The binder, a nanobody, covers a largely helical surface of its target, a YmgB/AriR family biofilm development regulator from Erwiniaceae. Every structure and every effect on binding described here is a computed estimate, not a measurement.

Target sequence: MPQTRVGPALQNYLDSPDEQYATEAAIIGSIVRKLVATTGHVNNRAIILALVNELESKNNPIHQDVLRNCLQIVVGHTPDENN

Starting nanobody: EVQLVESGGGLVQTGGSLRLSCTASGSTYNPSLWGWYRQVPGTQYELVAGILSKGILLYEDSVKGRFTISRDNAKNTLYLQMNSLKPEDTGMYYCAGYSEDSERGSWGQGTQVTVSS

Computed backbone of the complex, before any changes:
């Protein structure tokens, strides 16, 4: 079943992120706001795809490491969905 | 809807190698992110390795230098070569892809990797 909002596990993490990943949480939050503003819809898959787009548009290795961490956070808080 | 079928898991000793394969059904499959995920029971999913549609490779830190992700577009197949396996690598490995033209992520059934000490 497709998600029409940020999943509860991810939302709970974003509400109180680990201090060492505060930058990643802020980036994920910015993506959520952009998705809501541009499409009116957000789910964890849309966030993953937006992070992929960011990774493919960046050549800075430091930015790639941060975006990679963002992907790990979102994937790690995304329960397996039926195919 | 694409179907992903994983294979290549099994039981191997510490230091051993396995090669996982993931074949997509039907027409050519080129998602924005195609990758391998693993879950140790009682833990969150972890993106082990991924290939982005423009060819950028992603690796989880604990597997860098040991695992190699690749794809063969002619065979619609994603591979994960796992070398120098450790007991910590034990888990269910899933092949999954995400693209904008599908509302659902495509996940395979999983293949078990067990690394004995």
């Amino acid at each position: 079943m497709p998600q029409t909002r940020v999943g509860p596990a991810l939302q709970n993490y974003l509400d109180s992120p680990d201090e060492q990943y505060a930058t990643e949480a802020a980036i994920i939050g910015s993506i959520v706001r952009k998705l809501v503003a541009t499409t009116g819809h957000v789910n964890n898959r849309a966030i993953i795809l937006a992070l992929v787009n960011e990774l493919e548009s960046k050549n800075n290795p430091i930015h790639q490491d941060v975006l990679r961490n963002c992907l790990q956070i979102v994937v790690g808080h995304t329960p397996d969905e039926n195919n | 809807e694409v179907q992903l079928v994983e294979s290549g898991g099994g039981l191997v000793q510490t230091g051993g190698s396995l090669r996982l394969s993931c074949t997509a059904s039907g027409s050519t499959y080129n998602p924005s992110l195609w990758g391998w995920y693993r879950q140790v029971p009682g833990t969150q999913y972890e993106l082990v390795a991924g290939i982005l549609s423009k060819g950028i490779l992603l690796y989880e830190d604990s597997v860098k230098g040991r695992f190699t992700i690749s794809r063969d577009n002619a065979k619609n197949t994603l591979y994960l070569q796992m070398n120098s396996l450790k007991p910590e690598d034990t888990g269910m490995y899933y092949c999954a892809g995400y693209s904008e033209d599908s509302e659902r992520g495509s996940w395979g059934q999983g293949t078990q990797v067990t690394v004995s000490s």

Numbering is sequential along each chain rather than antibody-specific, and residues belong to the binder unless marked as the target's. Initially, CDR2 lies against target Val52, Leu55 and Glu56, CDR3 meets target Ile48, and the framework reaches target Gln72, Val75, Gly76 and Asp80.

For this binder, Ile56 to Leu with Leu58 to Ile is predicted to be binding-neutral. In CDR2, position 56 shifts from target Glu56 to Leu55, while position 58 shifts from target Leu55 to Arg68. These similar hydrophobic side chains appear mainly to trade partners, and the starting design remains the running best.

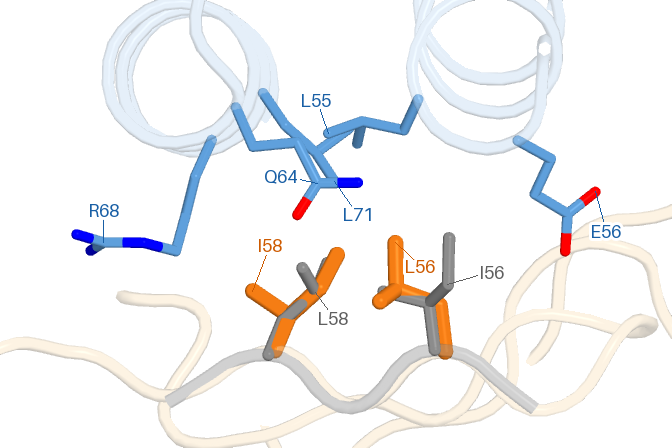
Ile56 to Leu and Leu58 to Ile near target Leu55, Glu56 and Arg68, with old side chains gray, new ones orange and target residues blue. Only one of the repeated predictions is pictured each time, with dashes for its possible hydrogen bonds; the discussion ignores those that don't recur across predictions.

Glu100 to Tyr with Gly105 to Pro gives a binder predicted to be tighter than the running best. In CDR3, Glu100 only grazes target Leu49, whereas Tyr100 packs against it, hydrogen-bonds to its backbone, and makes a main-chain hydrogen bond to target Arg45. Position 105 stays peripheral, moving from target Arg45 toward Glu81, although proline may stiffen the loop. Either substitution could contribute, and both are carried forward.

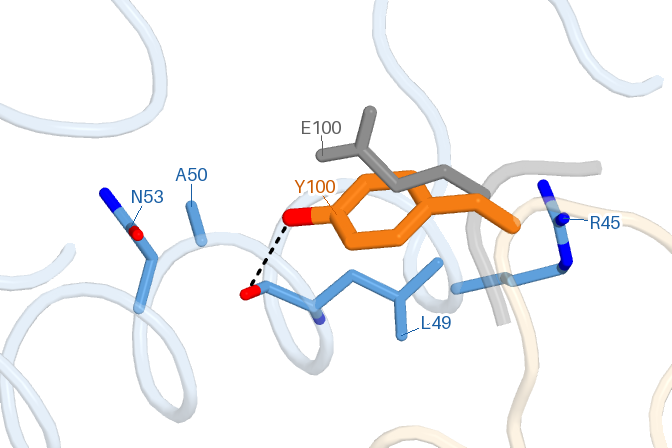
Glu100 to Tyr near target Arg45 and Leu49.

For the variant combining Leu33 to His and Tyr100 to Asp, predicted binding deteriorates sharply. No reliable complex emerges. Leu33 in CDR1 had rested on target Val52, and Tyr100 on target Leu49, so more polar replacements plausibly suit both hydrophobic patches poorly.

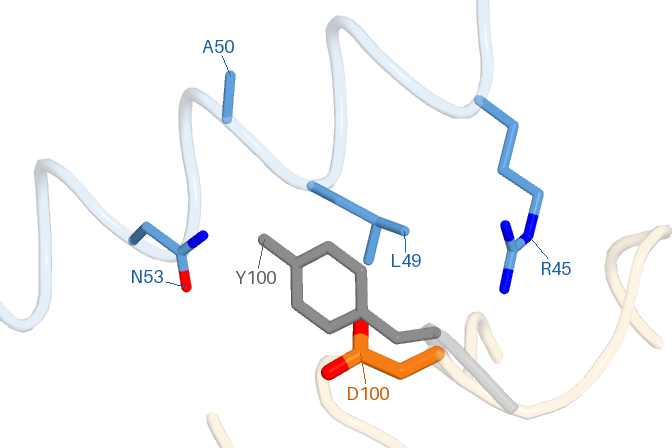
Tyr100 to Asp near target Arg45 and Leu49.

The pairing of Leu33 to Tyr and Ile56 to Met is predicted to weaken the interaction greatly. Again the placement is uncertain. The original residues contact target Val52 and Glu56, respectively. Both losses involving position 33 introduce a ring, which may fit poorly there, but neither isolates that change.

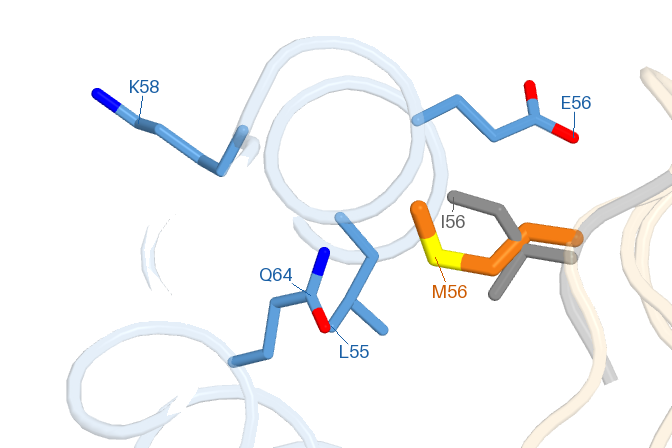
Ile56 to Met near target Leu55 and Glu56.

Tyr100 to His with Ser102 to Arg is expected to hinder binding. Histidine keeps the packing on target Leu49 but loses the hydrogen bond to its backbone, perhaps through shorter reach. Both positions retain their main-chain bonds to target Arg45, although Arg102 brings a like charge close to it.

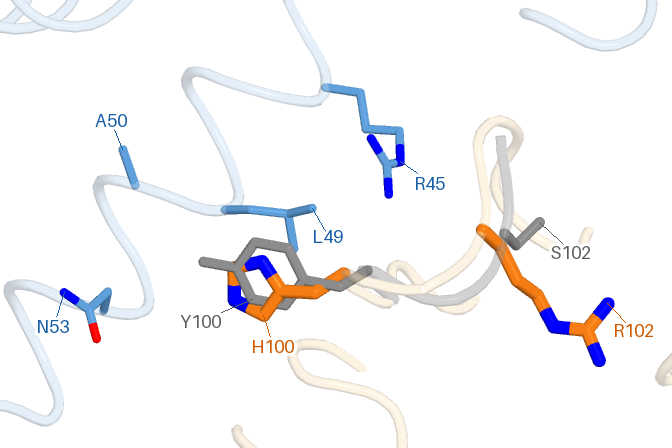
Tyr100 to His and Ser102 to Arg near target Arg45 and Leu49.

Ser99 to Trp yields a binder modelled as looser than the running best. The main-chain bond to target Arg45 survives, but Tyr100 loses its bond to the target Leu49 backbone, and Leu47 and Leu58 lose packing on target Leu71 and Leu55, respectively. The bulky indole may shift how the whole binder sits.

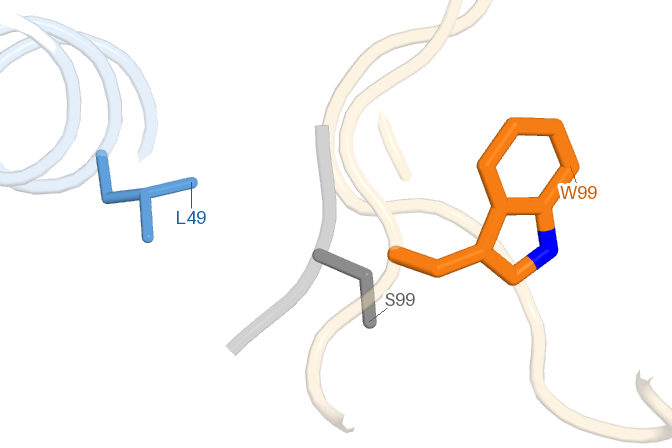
Ser99 to Trp near target Leu49.

For the Ser102 to Glu variant, predicted binding persists essentially unchanged. Both residues bond to target Arg45 through the main chain, and the acid forms no salt bridge. New hydrogen bonds from Gln44 to target His77 and Tyr45 to target Asp80 bring no evident benefit, and Ser102 stays.

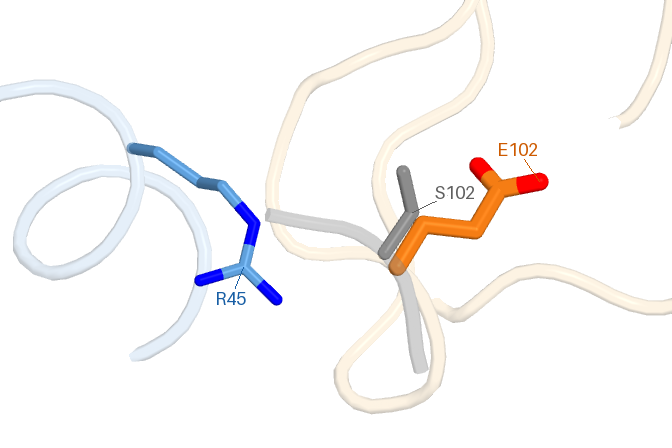
Ser102 to Glu beside target Arg45.

The notable point about Leu52 to Thr is that it is predicted to strengthen the interaction. Leucine packs on target Val52, Leu55 and Glu56. Threonine gives up Leu55 but adds a hydrogen bond to Glu56, suggesting that a small hydroxyl-bearing residue suits this boundary between hydrophobic and acidic surface. Ile56 now meets target Leu55, Leu58 meets target Leu71, and the Leu57 backbone bonds to target Arg68, while framework packing on target Gly76 and Leu71 lapses. Thr52 joins the running best.

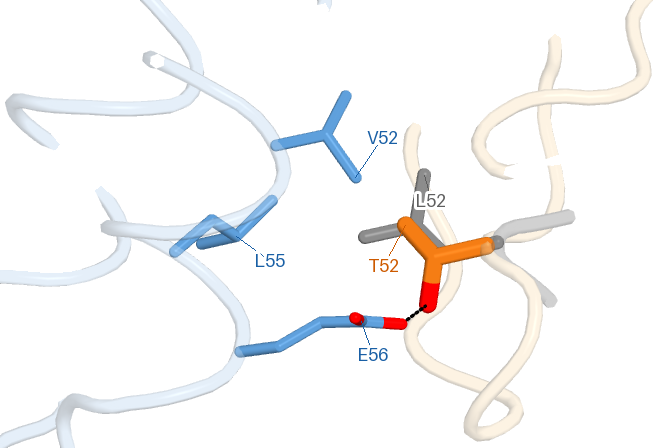
Leu52 to Thr near target Val52, Leu55 and Glu56.

For this binder, Ser32 to Thr with Leu58 to Gln is predicted to hinder binding severely. The complex cannot be placed with confidence. Ser32 only skims target Leu49 and Val52, whereas Leu58 lies against target Arg68 and Leu71. A polar amide at that largely nonpolar contact is a plausible cause, though Thr32 may share responsibility.

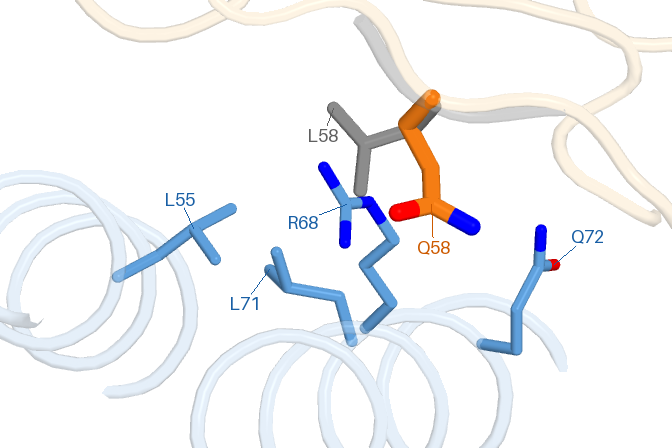
Leu58 to Gln, overlaid on the earlier pose, near target Arg68 and Leu71.

Ser99 to Asp with Tyr100 to Asn produces a binder expected to be looser than the running best. Position 99 keeps its main-chain bond to target Arg45. The short Asn100, however, scarcely reaches target Arg45 and Leu49, and the loss of tyrosine's packing and hydrogen bond at Leu49 probably contributes.

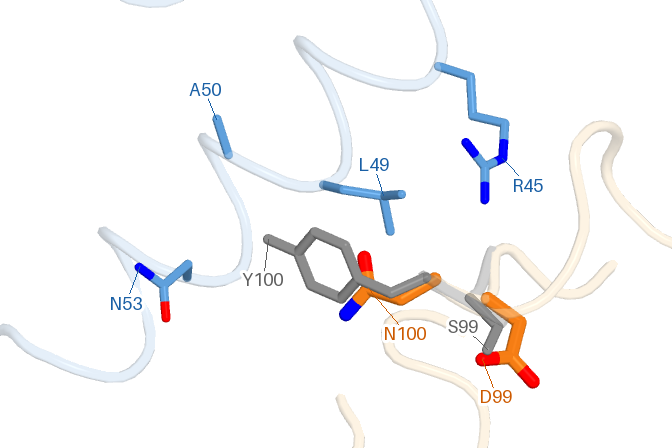
Ser99 to Asp and Tyr100 to Asn near target Arg45 and Leu49.

With Tyr100 to Phe and Arg104 to Ser, predicted binding deteriorates markedly. Phenylalanine packs on target Leu49 and Asn53 and bonds to target Arg45 through its main chain, but lacks the hydroxyl that engages the Leu49 backbone. Arg104 lies loosely near target Arg45, Glu81 and Asn83, and serine stays near only Arg45. The missing hydroxyl or the lost positive charge could each matter.

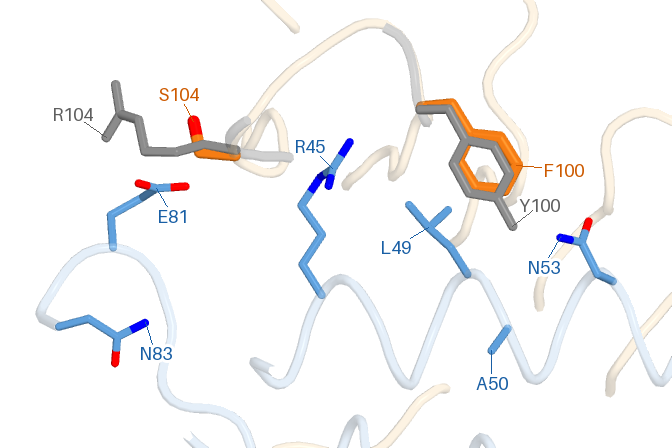
Tyr100 to Phe and Arg104 to Ser near target Arg45, Leu49, Glu81 and Asn83.

Together, Tyr59 to Trp and Tyr98 to Leu leave the predicted interaction about the same. Tyr59 has only marginal contact with target Gln72, while tryptophan makes a main-chain bond to it and packs on target Arg68. Position 98 keeps target Ile48 and exchanges Arg45 for Leu49. Gains and losses may cancel, and neither substitution is retained.

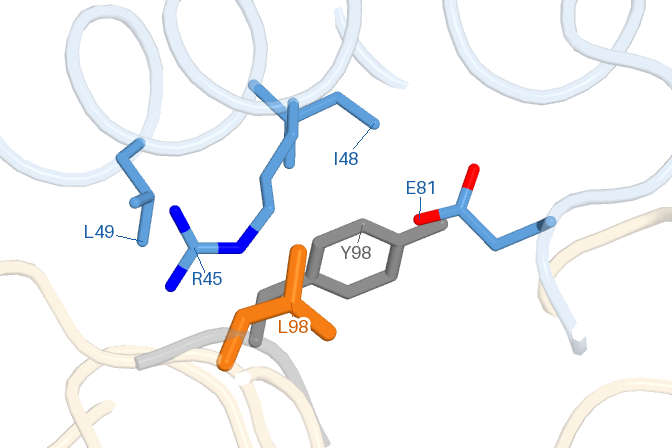
Tyr98 to Leu near target Arg45, Ile48, Leu49 and Glu81.

Ser53 to Asp with Tyr98 to Leu is predicted to impair binding heavily. No dependable binding mode is found. Tyr98 had packed on target Arg45 and Ile48, but leucine is tolerated there in the preceding design, which points toward Asp53. Ser53 bonds to target Glu56 through both side chain and backbone, and a carboxylate would likely repel that acid.

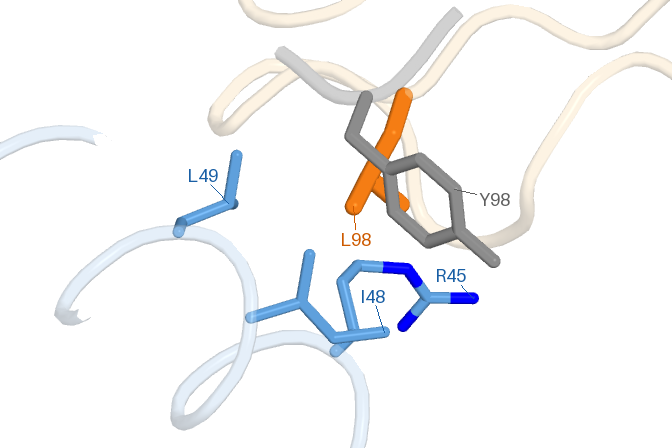
Tyr98 to Leu near target Arg45, Ile48 and Leu49.

Pro105 to Ser gives a binder computed to be far looser than the running best. Proline only brushes target Glu81, and serine target Asn82, so direct contacts do not explain the result. Proline may instead hold CDR3 in a favorable shape.

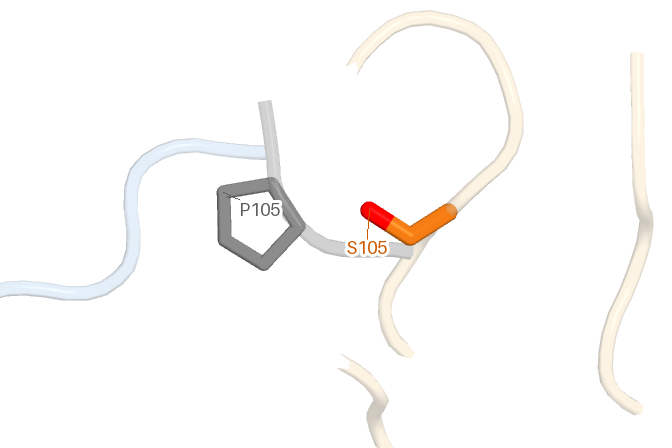
Pro105 to Ser, with the old binder overlaid on the new pose and no target residue close enough to draw.

For the variant with Lys54 to Leu and Ser102 to Trp, predicted binding falls steeply. Its position on the target is unresolved. Lys54 had packed on target Glu56 and bonded to it through the main chain, and leucine removes a complementary charge. Tryptophan may also crowd the spot where Ser102 bonds to target Arg45.

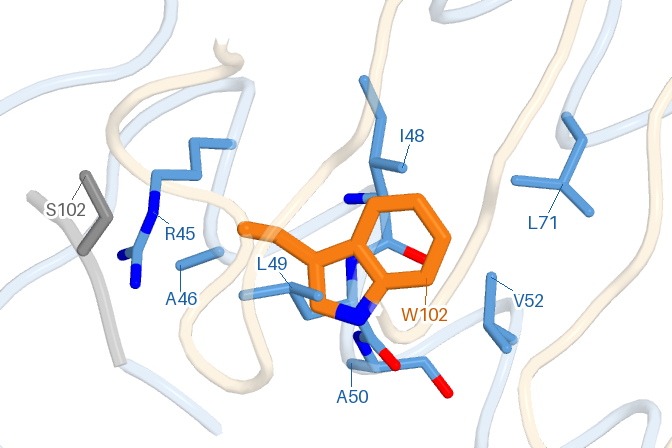
Ser102 to Trp, overlaid on the earlier pose, near target Arg45, Ile48 and Leu49.

The combination of Leu58 to Ile and Ser102 to Ala is predicted to strengthen the interaction. Isoleucine keeps target Arg68 and Leu71 and also reaches Leu55, while alanine preserves the main-chain bond to target Arg45. Fuller hydrophobic packing may explain the gain, but the substitutions are not separated, and Ile58 brought no net benefit earlier alongside Leu56. Both are carried forward.

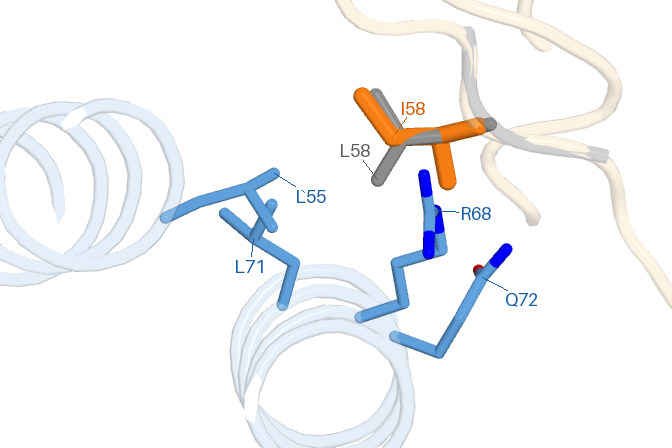
Leu58 to Ile near target Leu55, Arg68 and Leu71.

This design is the best overall, with a confidently modelled interface and predicted binding far better than at the start. It carries Leu52 to Thr, Leu58 to Ile, Glu100 to Tyr, Ser102 to Ala and Gly105 to Pro.

Final nanobody: EVQLVESGGGLVQTGGSLRLSCTASGSTYNPSLWGWYRQVPGTQYELVAGITSKGILIYEDSVKGRFTISRDNAKNTLYLQMNSLKPEDTGMYYCAGYSYDAERPSWGQGTQVTVSS

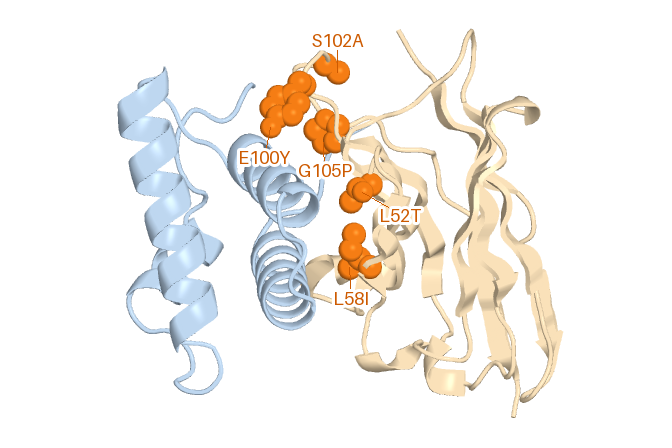
The final complex, with the target pale blue, the binder pale orange and side chains that differ from the start as orange spheres.

The predictions favor a binder that grips the target with both CDR2 and CDR3, supported by framework contacts from target Gln72 to Asp80. Target Glu56 suits small hydrogen-bond donors, Thr52 and Ser53, with Lys54 alongside. Target Val52, Leu55 and Leu71 suit aliphatic side chains at binder positions 33, 56 and 58. Target Leu49 suits Tyr100, which supplies both a ring and a hydroxyl, while Tyr98 covers target Ile48. Target Arg45 is held by the main chain of positions 99, 100 and 102, with small residues favored at 99 and 102 and proline at 105.

The predictions disfavor tryptophan at 99 and serine at 105. More tentatively, because these changes came in pairs, they argue against rings at 33, an acid at 53, loss of Lys54 or Arg104, a polar residue at 58, replacement of Tyr100, and arginine or tryptophan at 102.